The target is a cupredoxin domain-containing protein from an unclassified Nonomuraea.

Target sequence: MINVTVNEFSFVIAKRDLAAGTYTFMIDNVGSAPHAMALEGPAVGTQQSDVVDGGKQTEWTVTLQAGTYEVWCPVGNHRAQGMETTLTVK

Starting antibody Fv, with VH and VL each numbered sequentially: VH: QVQLLQGGAGLLKPSETLSLTCAVYGGFSSLDSLSWIRQPPGKGLEWIGEIHTVGYKVYNPSLESRISISVDTSKNQVFLRVRFVTAADTAVYFCSGMKLRLRRLTLKDIWGQGTMVTVSS VL: DIVMTQSPLSLPVTPGEPASISCRSSQSLVNRKGNNLLVWYLQKPGQAPHLLIYLASNRASGVPGRFSGSGSGTDFTLKISRVEVEDVGVYYCMQLLSDVRTFGQGTKLEIK

Co-folded model of the target and the binder:
């Protein structure tokens, strides 16, 4: 139950101090373009949410092990525009 | 390690549908996107379109009405279809996979071997 | 579409001499973070293209140090400090800023 706000071209992740466990990300697209959230960690291949149209929301449940994750938007050129961040799980 | 292997038939008659495959060893999810690029004999590269891991697709506007790109994630295969081919579609067709990590300043870029497609007159 | 224009289109060179290839885009290739989203490829005869330079100036793995990329915005240059026979092929720039990828016309480098 972690709020994630997305727009062109950023993530705002409400809680970044995470322990290993299962989380539901509430992804709120406040932009106009479609967005999604992708994660990749050292022990886990890429996982990704559904695409969220502008003004819409989705829930995405993932199980996270300890490690540093790359987080990005996998839609179109959004990663190239700079839509990426990291998330550390302890 | 990601590798791309291309398949599909190389000789077509006008008005037929071109169908090509690109097998992604290492898994499509290890990339951000896969593109199709073609090169007519003696000419430059023309980008046809791409598909992203979330299924988002982008096509070259000049070809959009005739192009379809799809993926079978269970087989890690990406497909190109070009409908109503003519002699102008004669080219070598490449698939190319890409993953850009902008914060890390790295680009993974890998190409298939190419498939020669000839459309008879 | 972002139009990519290369010059020259044909580049005969004597081995050991420098070479320079220009690529100009119809609009700026700088993203919101200040990165120049331009790549350079080399296509050797009978092969698929392979990456030389990415983000305008970063050398890809295994690419010899004689290759360098520079420029920003709309004007980019690929330089080879001393051309070797193995450098023969067609050089392409490509932009990554737009969803619709576009290539330059290609520059054919040949040995005189």
């Amino acid at each position: 139950m972690i709020n994630v706000t997305v727009n062109e071209f950023s993530f705002v992740i409400a809680k970044r101090d995470l322990a290993a466990g299962t989380y539901t990300f509430m992804i709120d697209n406040v932009g106009s373009a479609p967005h999604a959230m992708a994660l990749e960690g050292p022990a886990v291949g890429t996982q990704q949410s559904d695409v969220v149209d502008g003004g819409k929301q989705t829930e995405w449940t993932v199980t996270l092990q300890a490690g540093t994750y790359e987080v990005w938007c996998p839609v179109g050129n959004h990663r190239a525009q700079g839509m990426e961040t990291t998330l550390t799980v302890k | 390690q990601v590798q791309l292997l291309q398949g599909g038939a190389g000789l077509l008659k006008p008005s037929e549908t071109l169908s090509l495959t690109c097998a992604v060893y290492g898994g499509f999810s290890s990339l951000d996107s896969l593109s199709w690029i073609r090169q007519p004999p003696g000419k430059g590269l023309e980008w046809i379109g791409e598909i992203h891991t979330v299924g988002y697709k982008v096509y070259n506007p000049s070809l959009e009405s005739r192009i379809s790109i799809s993926v079978d994630t269970s087989k890690n295969q990406v497909f190109l279809r070009v409908r109503f081919v003519t002699a102008a579609d004669t080219a070598v067709y490449f698939c190319s996979g890409m993953k850009l990590r902008l914060r890390r300043l790295t680009l993974k870029d890998i190409w298939g071997q190419g498939t020669m497609v000839t459309v008879s007159s | 579409d972002i139009v990519m224009t290369q010059s020259p289109l044909s580049l005969p060179v004597t081995p050991g001499e420098p070479a320079s290839i220009s690529c100009r885009s119809s609009q700026s290739l700088v993203n919101r973070k200040g990165n120049n989203l331009l790549v350079w490829y080399l296509q050797k005869p009978g092969q698929a293209p392979h990456l030389l330079i990415y983000l305008a100036s970063n050398r890809a793995s295994g690419v010899p140090g004689r290759f360098s990329g520079s420029g920003s915005g709309t004007d980019f240059t690929l330089k080879i400090s001393r051309v070797e026979v193995e450098d023969v092929g067609v050089y392409y720039c490509m932009q990554l800023l737009s969803d619709v990828r576009t290539f330059g016309q290609g520059t054919k480098l040949e040995i005189k």

Nothing here is measured in a lab: the structures and the effect of every mutation are computational predictions.

## Round 1: VH V54->H

VH V54->H, in CDR-H2, ranks worse than the starting design and is dropped. The valine sits against a largely nonpolar patch formed by target Q48, V51, P74 and V75. Histidine leaves that patch for target T46, and the neighboring VH T53 loses its backbone hydrogen bond to target Q48. The larger, more polar ring probably cannot settle where the valine does.

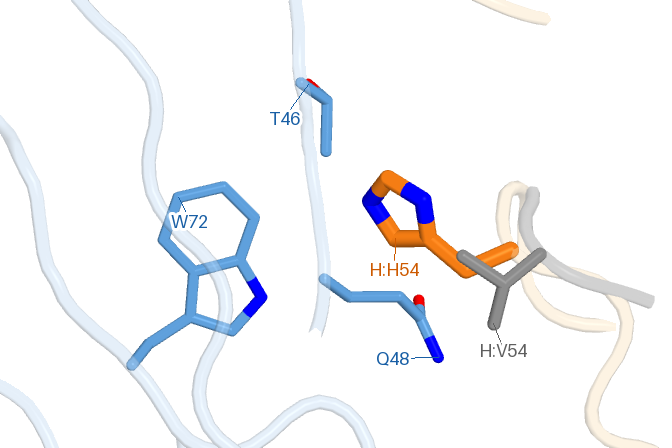
VH V54->H near target T46, Q48 and W72, with the old binder overlaid on the new pose, the old side chain gray, the new one orange and target residues blue. Dashes in these pictures mark polar contacts in a single prediction; the discussion ignores those that don't recur across predictions.

## Round 2: VL L37->V

VL L37->V, in CDR-L1, is predicted to be advantageous, and this design becomes the current lead. Both side chains rest on target A80, so the visible differences lie elsewhere. VL R32 gains a main-chain hydrogen bond with target Q81, while VH R101 and VH L102 come against target R79 and E84, respectively. Some contacts with target W72 and N77 are lost. The shorter side chain may let the surrounding loops seat differently.

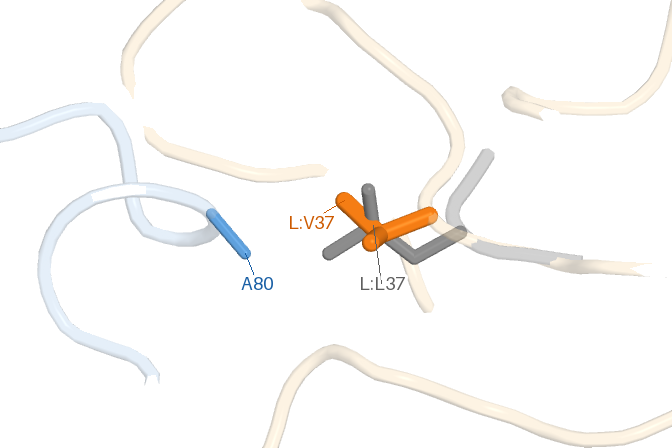
VL L37->V beside target A80.

## Round 3: VH L102->Y

With VH L102->Y, in CDR-H3, predicted affinity falls sharply, so the leucine stays. Leucine lies against target E84, whereas tyrosine lies against target E70. Next door, VH R101 loses its salt bridge to target E40 and its packing with target R79, and VH L100 comes off target A80. The bulky ring seems to rearrange the loop at the expense of its charge pairing.

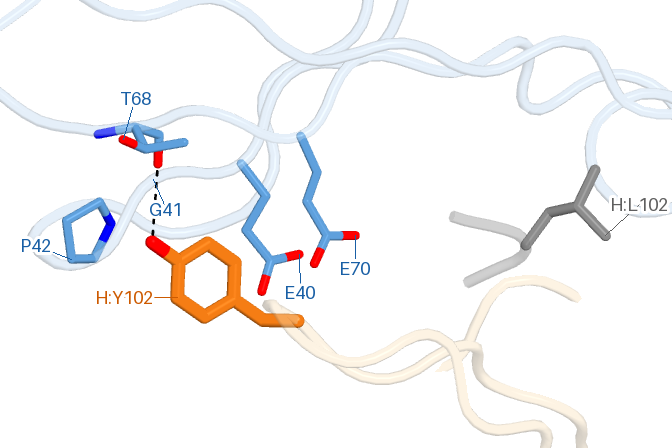
VH L102->Y with target E40, G41, P42, T68 and E70, the old binder overlaid on the new pose.

## Round 4: VH D32->F

VH D32->F, in CDR-H1, is computed to be unfavorable and is not kept. In the current lead the aspartate only grazes target W72 and R79, and phenylalanine makes fuller contact with both. However, the salt bridge from VH K99 to target E40 disappears, as does the contact of VH L102 with target E84. An acid may be useful near the positive target R79 even without a close pairing, and the added nonpolar contact apparently does not make up for the losses.

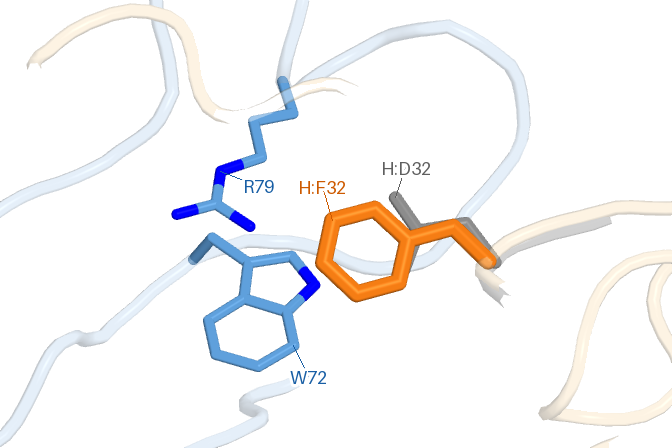
VH D32->F beside target W72 and R79.

## Round 5: VH T53->E

Predicted binding is reduced by VH T53->E, in CDR-H2, and threonine is retained. Threonine hydrogen-bonds to target Q48 through both its side chain and its backbone. Glutamate still bonds to that glutamine, but the backbone interaction is gone. A short polar residue plausibly holds the loop closer than a long, flexible one can.

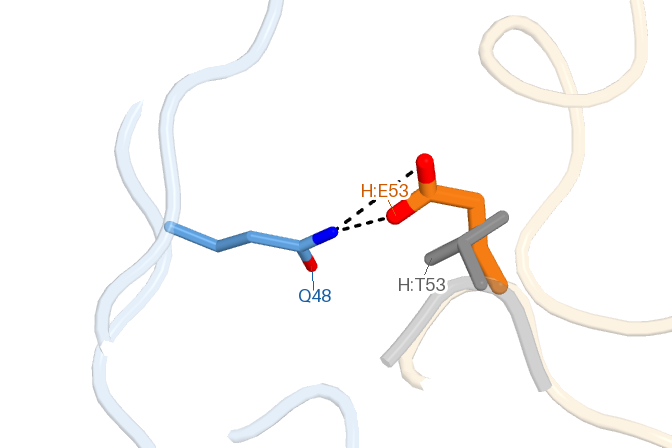
VH T53->E beside target Q48.

## Round 6: VH Y56->T

VH Y56->T, also in CDR-H2, is predicted to be tolerated, ranking about level with the current lead, which keeps its tyrosine. The ring covers target V75 and G76. Threonine reaches only V75, and VL D99 also slips off target G76. With threonine here, that lost coverage appears to cost little.

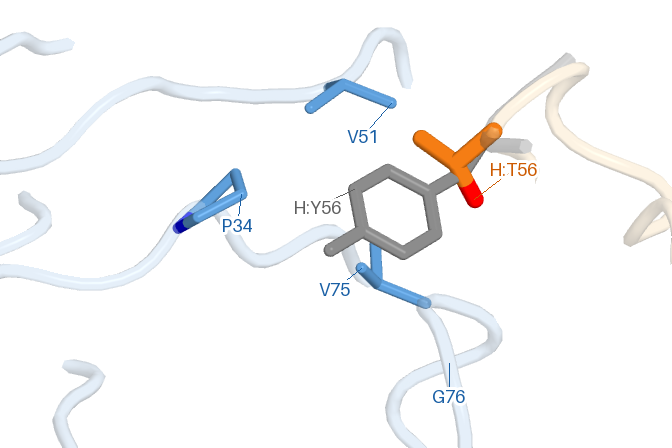
VH Y56->T with target P34, V51, V75 and G76.

## Round 7: VH V54->L

VH V54->L ranks worse than the current lead and is set aside. Leucine stays on target Q48, V51 and P74 but gives up V75, and the CDR-L3 contacts around target G76 and N77 shift. Histidine and leucine are both larger than valine and both lose target V75, which suggests that this patch selects for a compact shape as well as hydrophobicity.

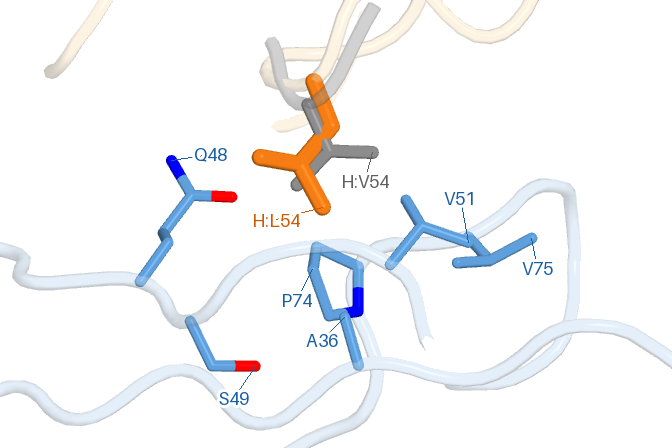
VH V54->L among target A36, Q48, S49, V51, P74 and V75.

## Round 8: VH Y56->I

VH Y56->I is predicted to be damaging and is not carried forward. Isoleucine keeps target V75 and trades G76 for V51, while VH R101 leaves target R79 and VL D99 leaves target G76. The tolerated threonine also gives up target G76, so that loss alone is an unlikely cause. The position may prefer some polarity, since tyrosine and threonine both carry a hydroxyl.

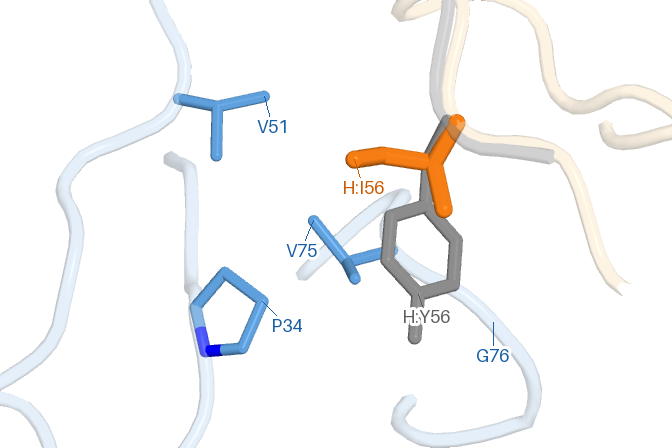
VH Y56->I with target P34, V51, V75 and G76.

## Round 9: VL R32->N

Predicted affinity rises with VL R32->N, in CDR-L1, which joins VL V37 in the current lead. Arginine leans on target F9 and G82 and shares a main-chain hydrogen bond with target Q81. Asparagine keeps that bond and the G82 contact, and adds hydrogen bonds to the backbone of target F9 and Q81. VL K33 also switches from packing against target G82 to bonding with its backbone. A short amide seems well matched to the exposed peptide groups here.

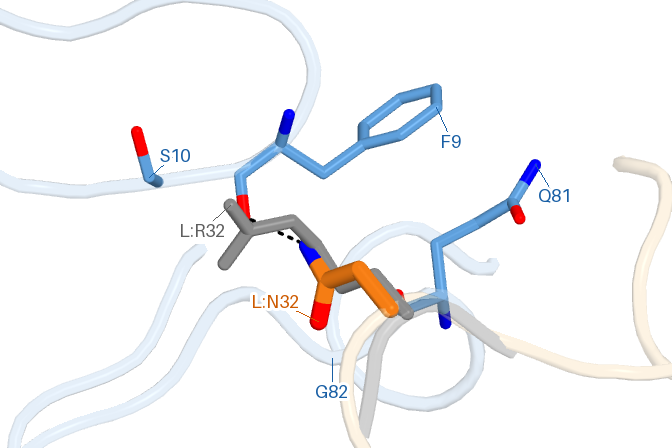
VL R32->N with target F9, S10, Q81 and G82.

## Round 10: VL N31->D

VL N31->D, in the same loop, ranks far worse, and the asparagine stays. It hydrogen-bonds to the backbone of target A80 and rests against target Q81. The variant cannot be placed reliably on the target, so its contacts are unknown. One possible explanation is that the amide donates a hydrogen bond to a backbone carbonyl, whereas aspartate has no such donor and would bring a negative charge up to that oxygen.

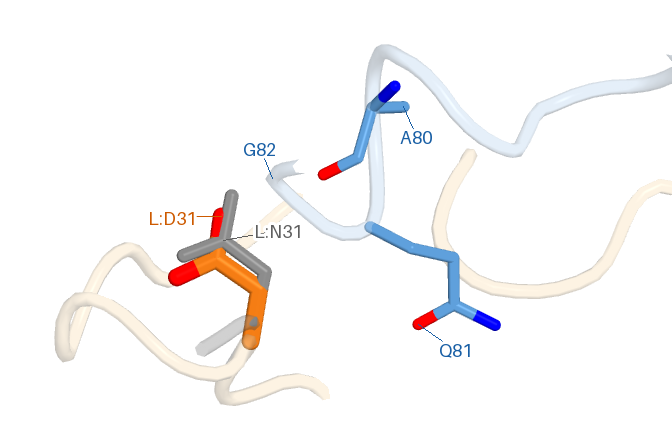
VL N31->D with target A80, Q81 and G82, the variant overlaid on the earlier design's pose.

## Round 11: VL K33->Y

VL K33->Y, in CDR-L1, is computed to be unfavorable, so lysine remains. Tyrosine preserves the hydrogen bond to the backbone of target G82 and adds packing there, but VL N32 loses its bond to target F9. Farther away, VH V54 leaves target V75 and VH R103 leaves target T86, while the gains include a salt bridge from VH D32 to target R79. The ring may disturb its neighbor, though such mixed changes point to no single cause.

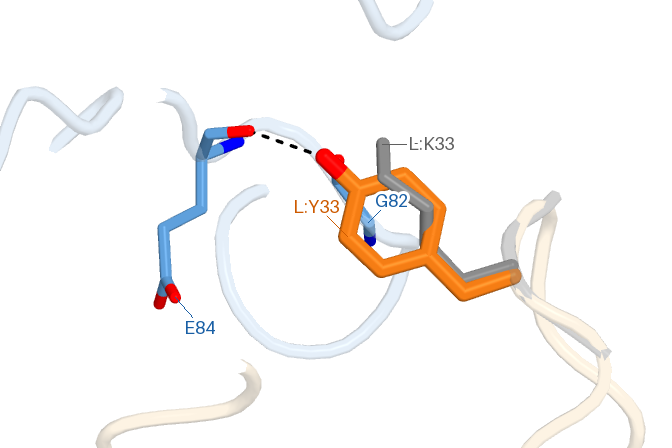
VL K33->Y beside target G82 and E84.

## Round 12: VH R103->Y

Predicted binding is essentially unchanged by VH R103->Y, in CDR-H3, and the current lead keeps arginine. Either residue hydrogen-bonds through its backbone to target E84 and lies against target T86. The variant adds contacts from VH D32 and VH L102 without ranking higher. Much of this position's contribution probably comes from its main chain and from packing that either side chain can supply.

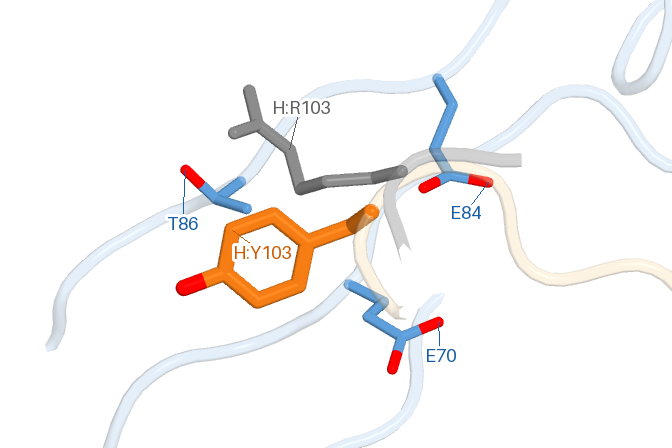
VH R103->Y with target E70, E84 and T86.

## Round 13: VL V37->I

VL V37->I is predicted to be tolerated, with no clear gain, so valine is retained. In the current lead valine only brushes target A80, and isoleucine fills the gap, apparently to little effect. Both branch at the beta carbon, unlike the original leucine, which may matter more than the contact itself.

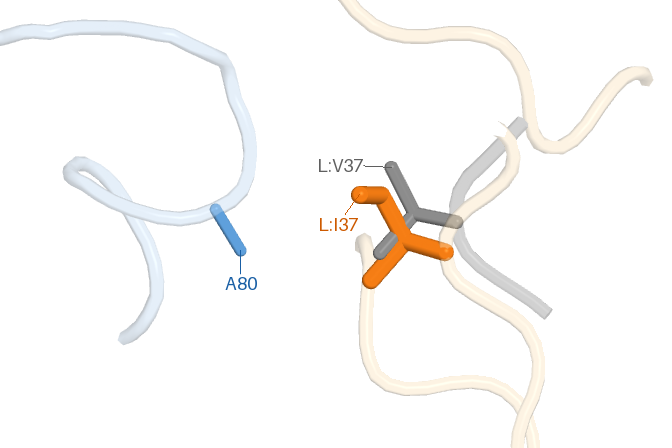
VL V37->I beside target A80.

## Round 14: VH H52->F

VH H52->F, in CDR-H2, ranks better and enters the current lead. Histidine lies on target G76 and hydrogen-bonds to its backbone. Phenylalanine keeps the packing without the bond, and no other contacts change. Glycine leaves a flat stretch of backbone exposed, and a nonpolar ring may cover it at a lower cost in shedding water, although the contacts alone do not explain the gain.

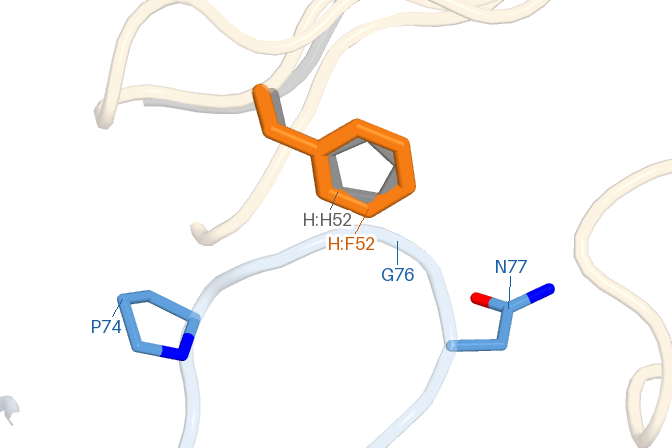
VH H52->F with target P74, G76 and N77.

## Round 15: VH Y56->V

With VH Y56->V, predicted binding is reduced, and tyrosine stays. The ring now spans target P34, V75 and G76, while valine touches only V75. VH R103 also loses its salt bridge to target E70. Valine is close in shape to the tolerated threonine, which again hints that a purely aliphatic side chain suits this position poorly, though the two are tested in different leads.

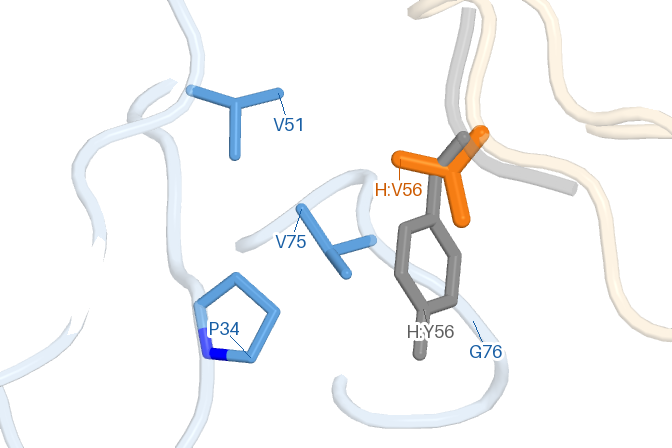
VH Y56->V with target P34, V51, V75 and G76.

## The final design

The best design carries VL L37->V, VL R32->N and VH H52->F. It ranks far better than the start, and its interface is predicted with confidence.

Final sequence: VH: QVQLLQGGAGLLKPSETLSLTCAVYGGFSSLDSLSWIRQPPGKGLEWIGEIFTVGYKVYNPSLESRISISVDTSKNQVFLRVRFVTAADTAVYFCSGMKLRLRRLTLKDIWGQGTMVTVSS VL: DIVMTQSPLSLPVTPGEPASISCRSSQSLVNNKGNNVLVWYLQKPGQAPHLLIYLASNRASGVPGRFSGSGSGTDFTLKISRVEVEDVGVYYCMQLLSDVRTFGQGTKLEIK

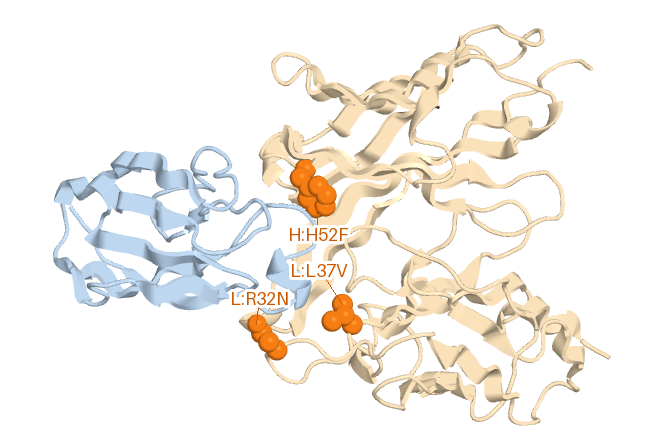
The whole final complex, with the target pale blue, the binder pale orange and the side chains that differ from the start as orange spheres.

## What this target wants

Around target P34, V51, P74, V75 and G76, the predictions favor closely fitted packing from CDR-H2: a compact valine at VH 54, phenylalanine at VH 52, and tyrosine or threonine at VH 56. Threonine at VH 53 ties the loop to target Q48.

Along the target backbone at F9 and A80 to G82, they favor hydrogen bonding from CDR-L1, with neutral amides at VL 31 and VL 32 and lysine at VL 33. Valine or isoleucine suits VL 37, and CDR-L3 adds contacts at target G76, N77 and Q81.

The acidic target E40 and E70 are met in the model by a basic CDR-H3, with VH K99 and VH R101 pairing with the former and VH R103 and VH R104 with the latter. Of these only VH R103 is varied, and it accepts tyrosine, so the value of the other charges is inferred from the structure.

The predictions argue most strongly against aspartate at VL 31 and tyrosine in place of VH L102. They also disfavor larger residues at VH 54, glutamate at VH 53, valine or isoleucine at VH 56, and the aromatic rings tried at VH 32 and VL 33, where extra local packing comes with losses elsewhere.